# Minibinder design against a CDI immunity protein domain-containing protein

The target was a CDI immunity protein domain-containing protein from Bacilli.

Target sequence: MKERIKENQLISESHFPVKIIFNEIENERFLDIIKVVCKGEGFGVEAGTCLFPNDLDAYDIAQGNGFVGVEFGLYSGEEVVITYNEFYFYLEIICKSYLIDFPEEKEIIKEKLEDYRELYSIK

Starting binder sequence: PNRARQRLRHRMEGVIYNLPERYQAELFDIKDELFAFAAEGEVDEAREQLDKLEEVIRRILREEDDPESARLALLLAEVVEDAREEVDRQ

Predicted structure:
């Protein structure tokens, strides 16, 4: 487990699933995960999942399971939905941490962060 | 709210990525078929993919003698059982 996000960087204590899930991402998967979340798509790690509204299919929507924001859920049962702005705050933290070790990836990460900002009107 | 199918899809992905690379392409292909059929309500076809996942899991348990591969195969089996229950509710 990497320490990409520290507990004291959380906006709220209830956001601890965000820390657990992002810190479980292995370096080899990191860019792939940035690419999907910046398109508004979720991912899974052994401990839990990150889910975007766009991951839901028509059946999920018809059942009233739609939501706004980004859901982080641990398989132990803890879950939280954070705003797109809060998600972006954490994206910047984890990307900064990753780029210390992999500075050559700076331009692709910058591009993906711009994609996310455009998708969810962050600024 | 019930987002169980999408959580299971992502959970399965997370487990598969940690298994030895030689199983990953096969497992991802089966996973993709499983959840494509489930999204379309094709229950019998989804069940066939679940059976294929179980066969690969049994193969991993037979062929790998390292403890981490065994742990991950058993974890994947738990996820497959949960996915089967979800498919059967459709």
């Amino acid at each position: 487990m990497k320490e990409r996000i520290k507990e004291n960087q959380l906006i709220s204590e209830s956001h601890f699933p965000v820390k657990i899930i992002f810190n479980e991402i292995e370096n080899e998967r990191f860019l792939d995960i940035i690419k999907v979340v910046c398109k508004g798509e979720g991912f899974g790690v052994e401990a839990g999942t990150c889910l975007f509204p766009n991951d839901l299919d028509a059946y999920d929507i018809a059942q009233g399971n739609g939501f706004v924001g980004v859901e982080f859920g641990l398989y132990s049962g803890e879950e939280v939905v954070i705003t797109y702005n809060e998600f972006y705050f954490y994206l910047e933290i984890i990307c900064k941490s990753y780029l210390i070790d992999f500075p050559e990836e700076k331009e692709i990460i910058k591009e993906k962060l711009e994609d996310y900002r455009e998708l969810y009107s962050i600024k | 709210p019930n987002r169980a199918r999408q959580r299971l899809r992502h959970r399965m992905e997370g487990v598969i990525y940690n298994l030895p690379e030689r199983y990953q392409a096969e497992l991802f292909d089966i996973k993709d078929e499983l959840f494509a059929f489930a999204a379309e309500g094709e229950v019998d076809e989804a069940r066939e993919q679940l059976d294929k996942l179980e066969e690969v899991i049994r193969r991993i348990l037979r062929e790998e003698d390292d403890p981490e591969s065994a742990r991950l195969a058993l974890l994947l089996a738990e996820v497959v059982e949960d996915a089967r229950e979800e498919v059967d509710r459709q």

All structures and effects on binding described here are computed predictions, not measurements, and may be mistaken.

## Helix 3 and the edge around target Asp55 and Asp57

The first candidate, E55A, left predicted affinity unchanged relative to the reference, meaning the best design so far, here the starting binder. Neither glutamate nor alanine at this position in binder helix 3 touched the target consistently. The mutation was not kept.

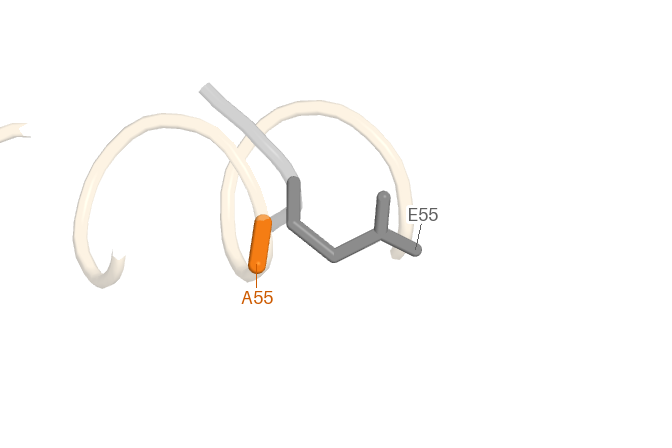
E55A, with no target residue near enough to draw; close-ups show the old side chain in gray, the new one in orange and target residues in blue. These views use one predicted model apiece and draw its polar contacts as dashes; the text follows the consensus of the predictions, so the two can differ.

R9L produced a large predicted loss. Arg9, in binder helix 1, had formed a salt bridge with target Asp55, and the leucine variant could not be placed reliably on the target. Replacing that charge partner with a hydrocarbon side chain plausibly left the aspartate uncompensated.

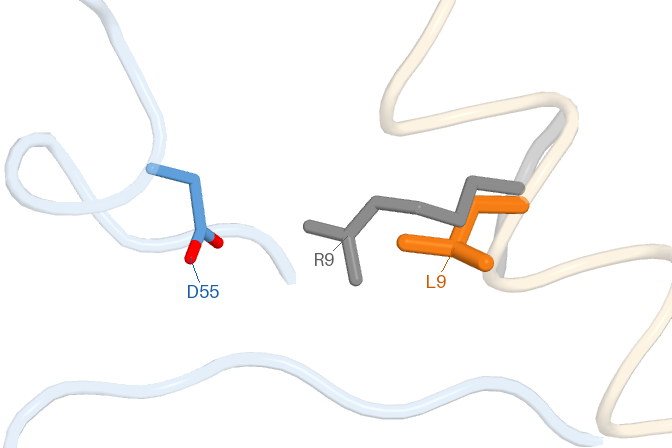
R9L beside target Asp55.

R5H was predicted to be tolerated, with no advantage over the reference. In helix 1, Arg5's salt bridge to target Asp57 gave way to a hydrogen bond from histidine, which also lay against Asp57, Tyr59 and Asp60 and made a backbone hydrogen bond with Asp60. Binder Gln6 switched to a backbone hydrogen bond with Asp60, and binder Gln90 reached Tyr59. These contacts apparently only made up for the lost charge pair, and Arg5 stayed.

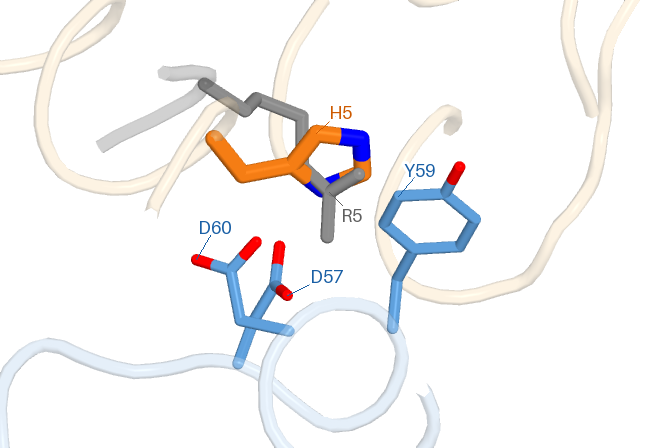
R5H with target Asp57, Tyr59 and Asp60.

## Around target Glu46 and Asp57

Predicted affinity held steady with L72K. Leu72, in binder helix 4, had only grazed target Glu46, and lysine found no lasting partner. A positive charge near an acid evidently added little without a stable pairing, and the reference stood.

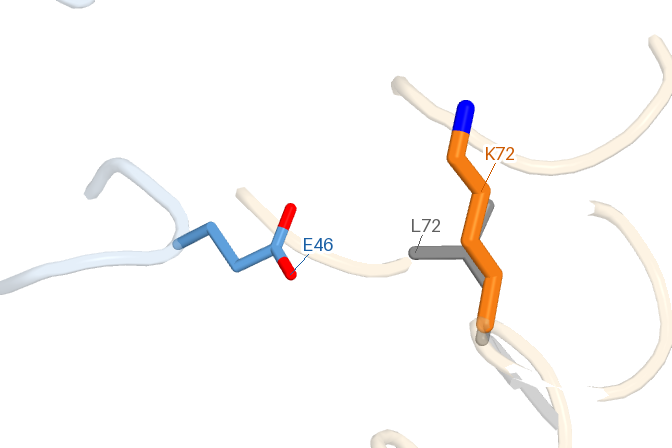
L72K near target Glu46.

With R5Y, predicted affinity was much lower. The binder's salt bridge to target Asp57 was no longer possible, and no dependable binding pose emerged. Since histidine had been accepted here, neither a ring nor the loss of arginine alone explains the result. Tyrosine may have been too bulky and rigid to bond with this acidic edge.

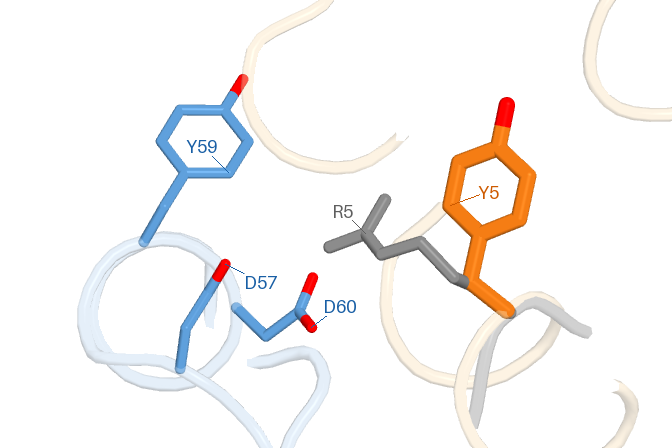
R5Y with target Asp57, Tyr59 and Asp60.

N18K brought neither a predicted gain nor a loss. Asn18, in binder helix 1, had been at the fringe of target Glu46, whereas lysine rested against it and formed salt bridges with both Glu46 and Glu24. Exposed charge pairs often do little more than repay the cost of shedding water, which may be why these did not help. Asn18 was retained.

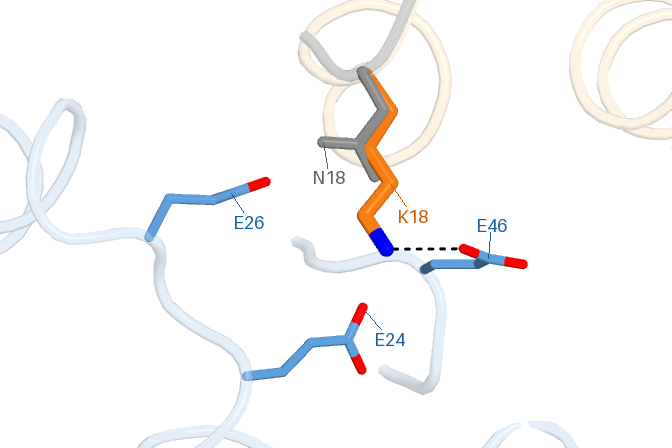
N18K with target Glu24, Glu26 and Glu46.

## The N-terminal loop and the side facing target Tyr75

P1D was predicted to be damaging. Binder Pro1 had rested against target Asn65, while the aspartate variant had no well-defined pose. The mutation removed a rigid ring and brought negative charge toward a region containing target Asp60; either could have contributed.

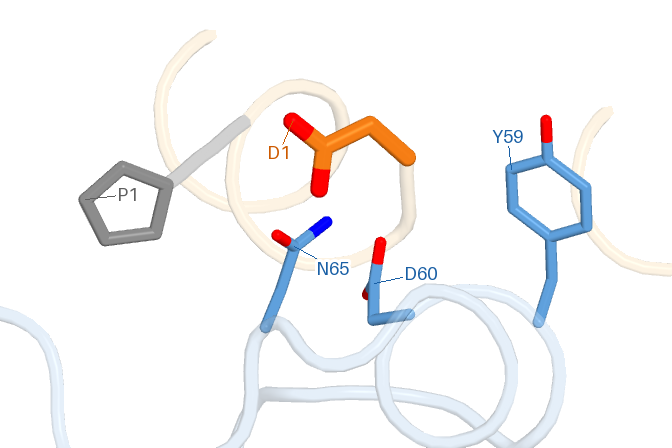
P1D, laid onto the earlier design's pose, with target Tyr59, Asp60 and Asn65.

R11A made no appreciable difference to predicted affinity. Arg11, in binder helix 1, had leaned on target Tyr75 and shared a backbone hydrogen bond with it. Alanine lost both interactions and merely brushed target Thr49, suggesting that arginine had contributed little overall. The candidate was not adopted.

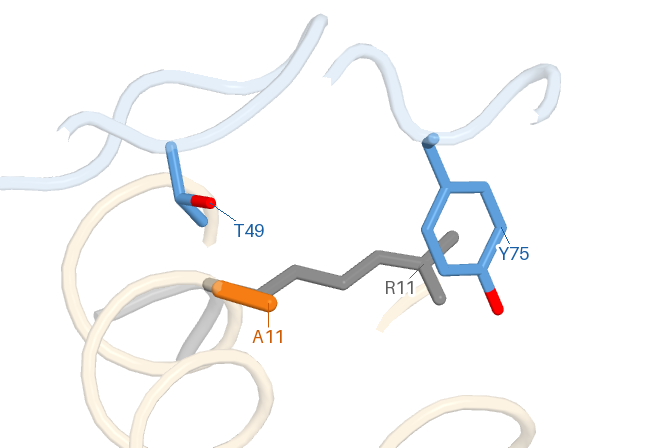
R11A with target Thr49 and Tyr75.

N2G was predicted to be neutral. Like asparagine, glycine in the binder's N-terminal loop kept a backbone hydrogen bond with target Asn65, an interaction that needs no binder side chain. Binder Asn18 also picked up a hydrogen bond to target Glu46, but the reference did not change.

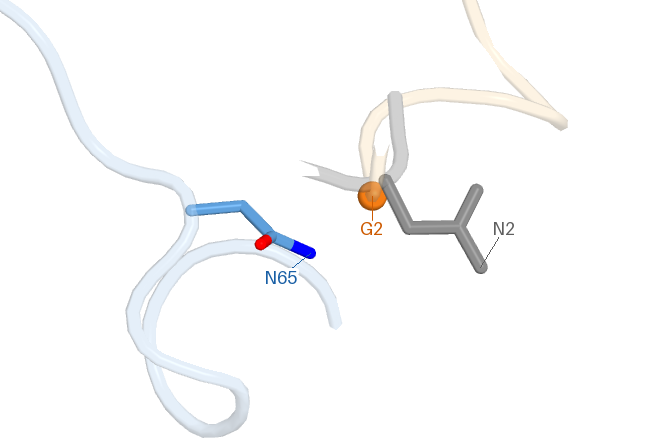
N2G beside target Asn65.

N2E, too, left predicted affinity about level. Glutamate lost the backbone hydrogen bond and stayed only in marginal contact with target Asn65. Together with the glycine result, this suggested that neither the side chain of binder Asn2 nor its hydrogen bond was essential. Asn2 remained.

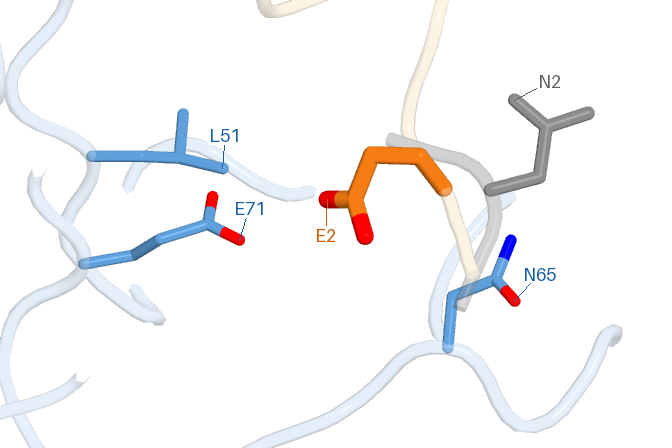
N2E with target Leu51, Asn65 and Glu71.

## The middle of helix 1

Predicted affinity was lower for E13K. Binder Glu13 had formed a salt bridge with target Arg29 and a hydrogen bond to the backbone of target Gly44; with lysine, the binder's placement became uncertain. The reversal probably set two positive charges against each other, showing that even a largely acidic surface can call for an acid locally.

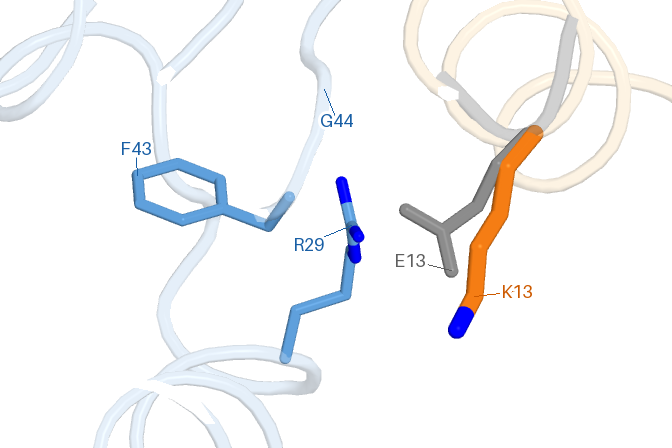
E13K, laid onto the earlier design's pose, with target Arg29, Phe43 and Gly44.

H10P led to a large predicted loss. Binder His10 had sat against target Gly42, Phe43 and Thr49, and the proline variant yielded no trustworthy pose. Proline lacks the backbone amide hydrogen that a helix relies on, so it probably distorted helix 1 as well as giving up that packing.

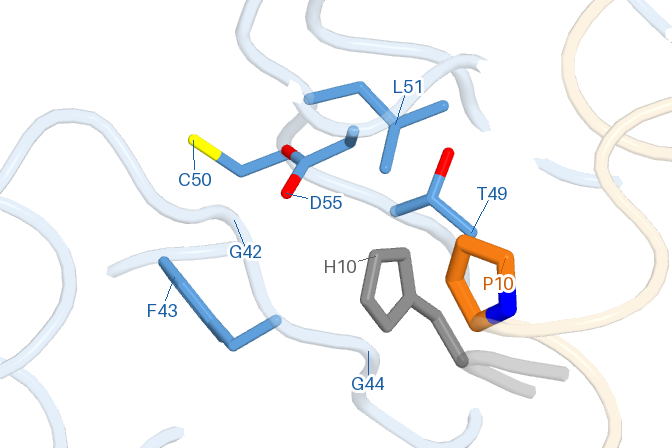
H10P with target Gly42, Phe43, Thr49 and neighboring residues.

H10L gave a large predicted gain and became the reference. Leucine kept histidine's contacts with target Gly42, Phe43 and Thr49 and extended them to Leu51. A nonpolar side chain that favors helices likely suited this patch, filling it without burying polar ring nitrogens. The hydrogen bond from binder Asn18 to target Glu46 appeared again, but it had also accompanied the neutral N2G, making it a less likely cause.

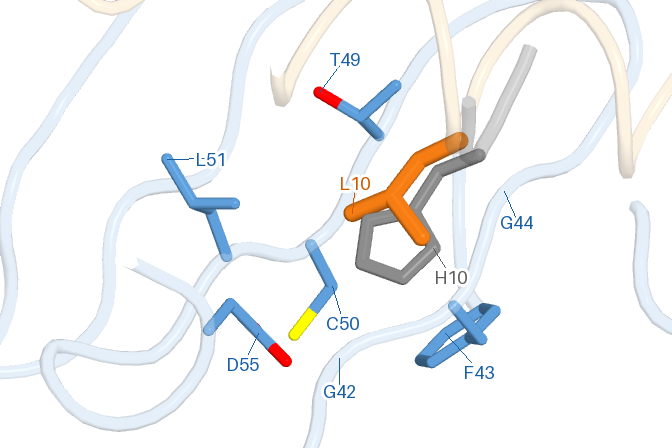
H10L with target Gly42, Phe43, Thr49, Leu51 and neighboring residues.

## The sites at target Asn65 and Tyr75

On the Leu10 reference, P1S was predicted to be severely damaging. Proline and serine both made only glancing contact with target Asn65, and the differences lay further along the binder. Asn2 moved from Asn65 to target Asp60, Arg3 lost its packing against target Leu51, and Arg5 lost its salt bridge with target Asp57. As both replacements of Pro1 had fared badly, its ring may have helped hold the N-terminal segment in position.

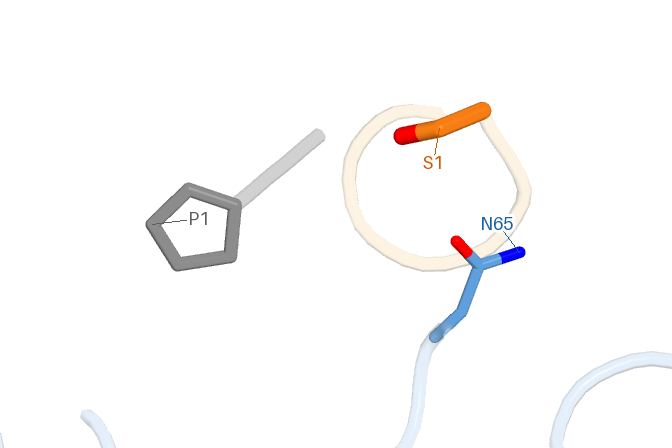
P1S beside target Asn65, with the old binder laid onto the new pose.

With R11L, predicted affinity was much higher, and this candidate, carrying H10L/R11L, became the reference. Leucine lay against target Tyr75, as arginine had, but binder helix 4 now joined in: Leu75 and Val79 packed against the tyrosine, and Asp82 hydrogen-bonded to it. Binder Arg7 lost its salt bridge to target Glu71.

Leucine seems to have completed a nonpolar cradle for the ring between the two helices. Alanine may have been too small to do so, although it was tested with His10 still present.

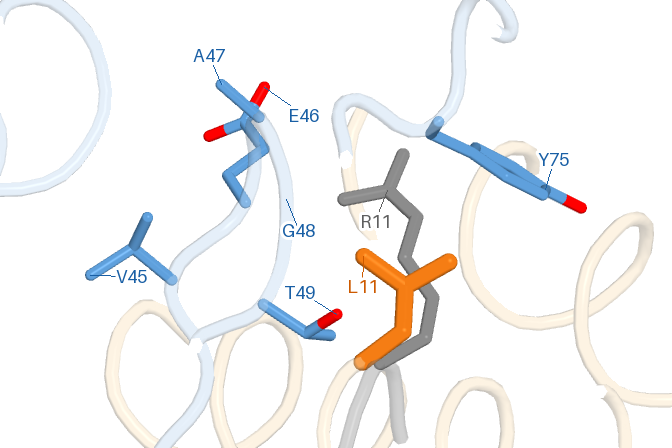
R11L with target Tyr75 and the stretch from Val45 to Thr49.

## Helix 3 and the adjoining loop

V43A caused a large predicted loss. Neither valine nor alanine at this position in binder helix 3 had a persistent contact with the target, so the contacts do not explain the result. Valine may have supported the binder's own fold, and it was retained.

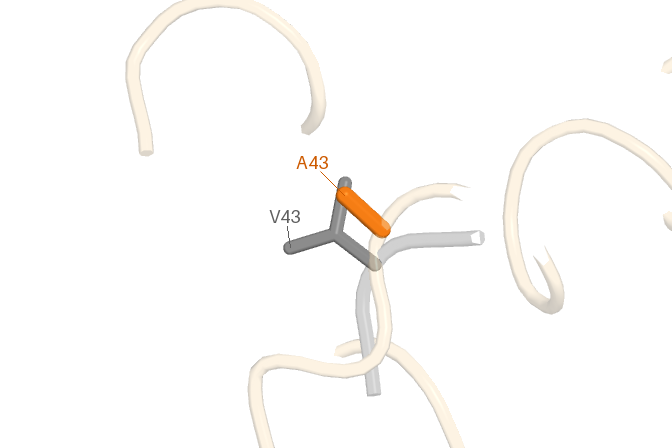
V43A, with no target residue near enough to draw.

E42R was predicted to be tolerated, without a gain. This binder loop position had no stable target partner with either charge, consistent with the reversal having little effect. The reference was unchanged.

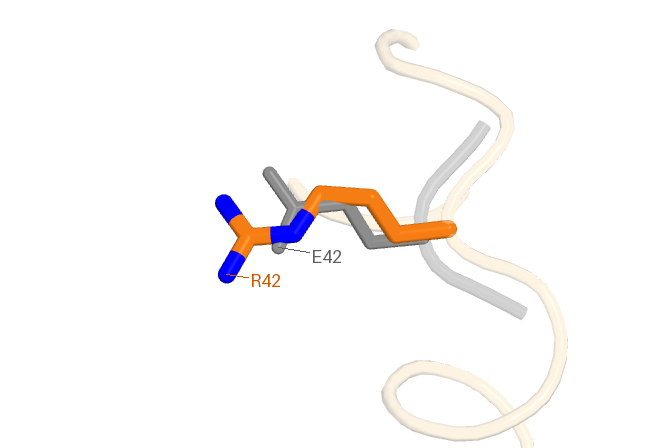
E42R, with no target residue near enough to draw.

## What the predictions favor on this target

The best design carried H10L/R11L. Its predicted affinity was much higher than the starting binder's, and its interface was modelled with confidence.

Final binder sequence: PNRARQRLRLLMEGVIYNLPERYQAELFDIKDELFAFAAEGEVDEAREQLDKLEEVIRRILREEDDPESARLALLLAEVVEDAREEVDRQ

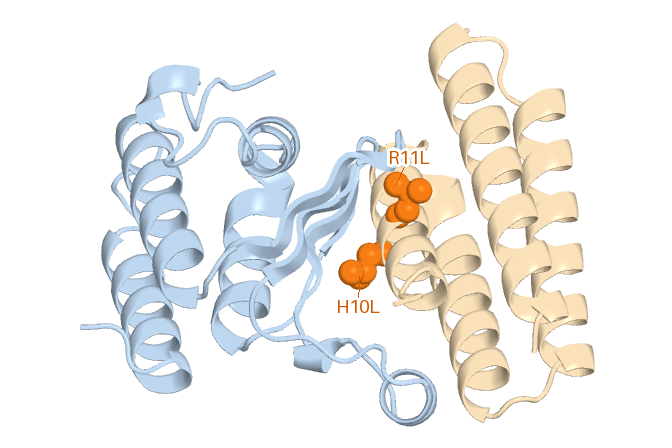
The final complex, with the target in pale blue, the binder in pale orange and side chains that differ from the start as orange spheres.

The predictions favored a nonpolar center on binder helix 1. Leu10 covered target Gly42, Phe43 and Thr49, though its Leu51 contact did not persist in the final model. Leu11 met target Tyr75, supported by binder Leu75, Val79 and Asp82.

Around that center, they favored matched polar groups: binder Arg9 near target Asp55 (a salt bridge in the starting model, though not the final one), Glu13 opposite target Arg29, and arginine or histidine at position 5 facing target Asp57 and Asp60.

Other binder contacts were never mutated, so their importance is unknown. Arg3 lay against target Leu51, Leu56 and Phe67 and paired with Glu71, while Gln6 bonded to Asp57 and Asp60. Binder Arg7 and Arg71 paired with target Glu79 and Glu46, respectively, and binder Tyr17 rested on target Arg29. Binder Glu68 remained close to the like-charged target Glu46, a possible liability.

The predictions argued for keeping binder Pro1 and Val43 despite their limited or absent target contact. They disfavored proline at position 10, tyrosine at 5, leucine at 9 and a positive charge at 13. Extra peripheral charges brought no predicted benefit; the gains came from leucines placed against the target's nonpolar and aromatic surfaces.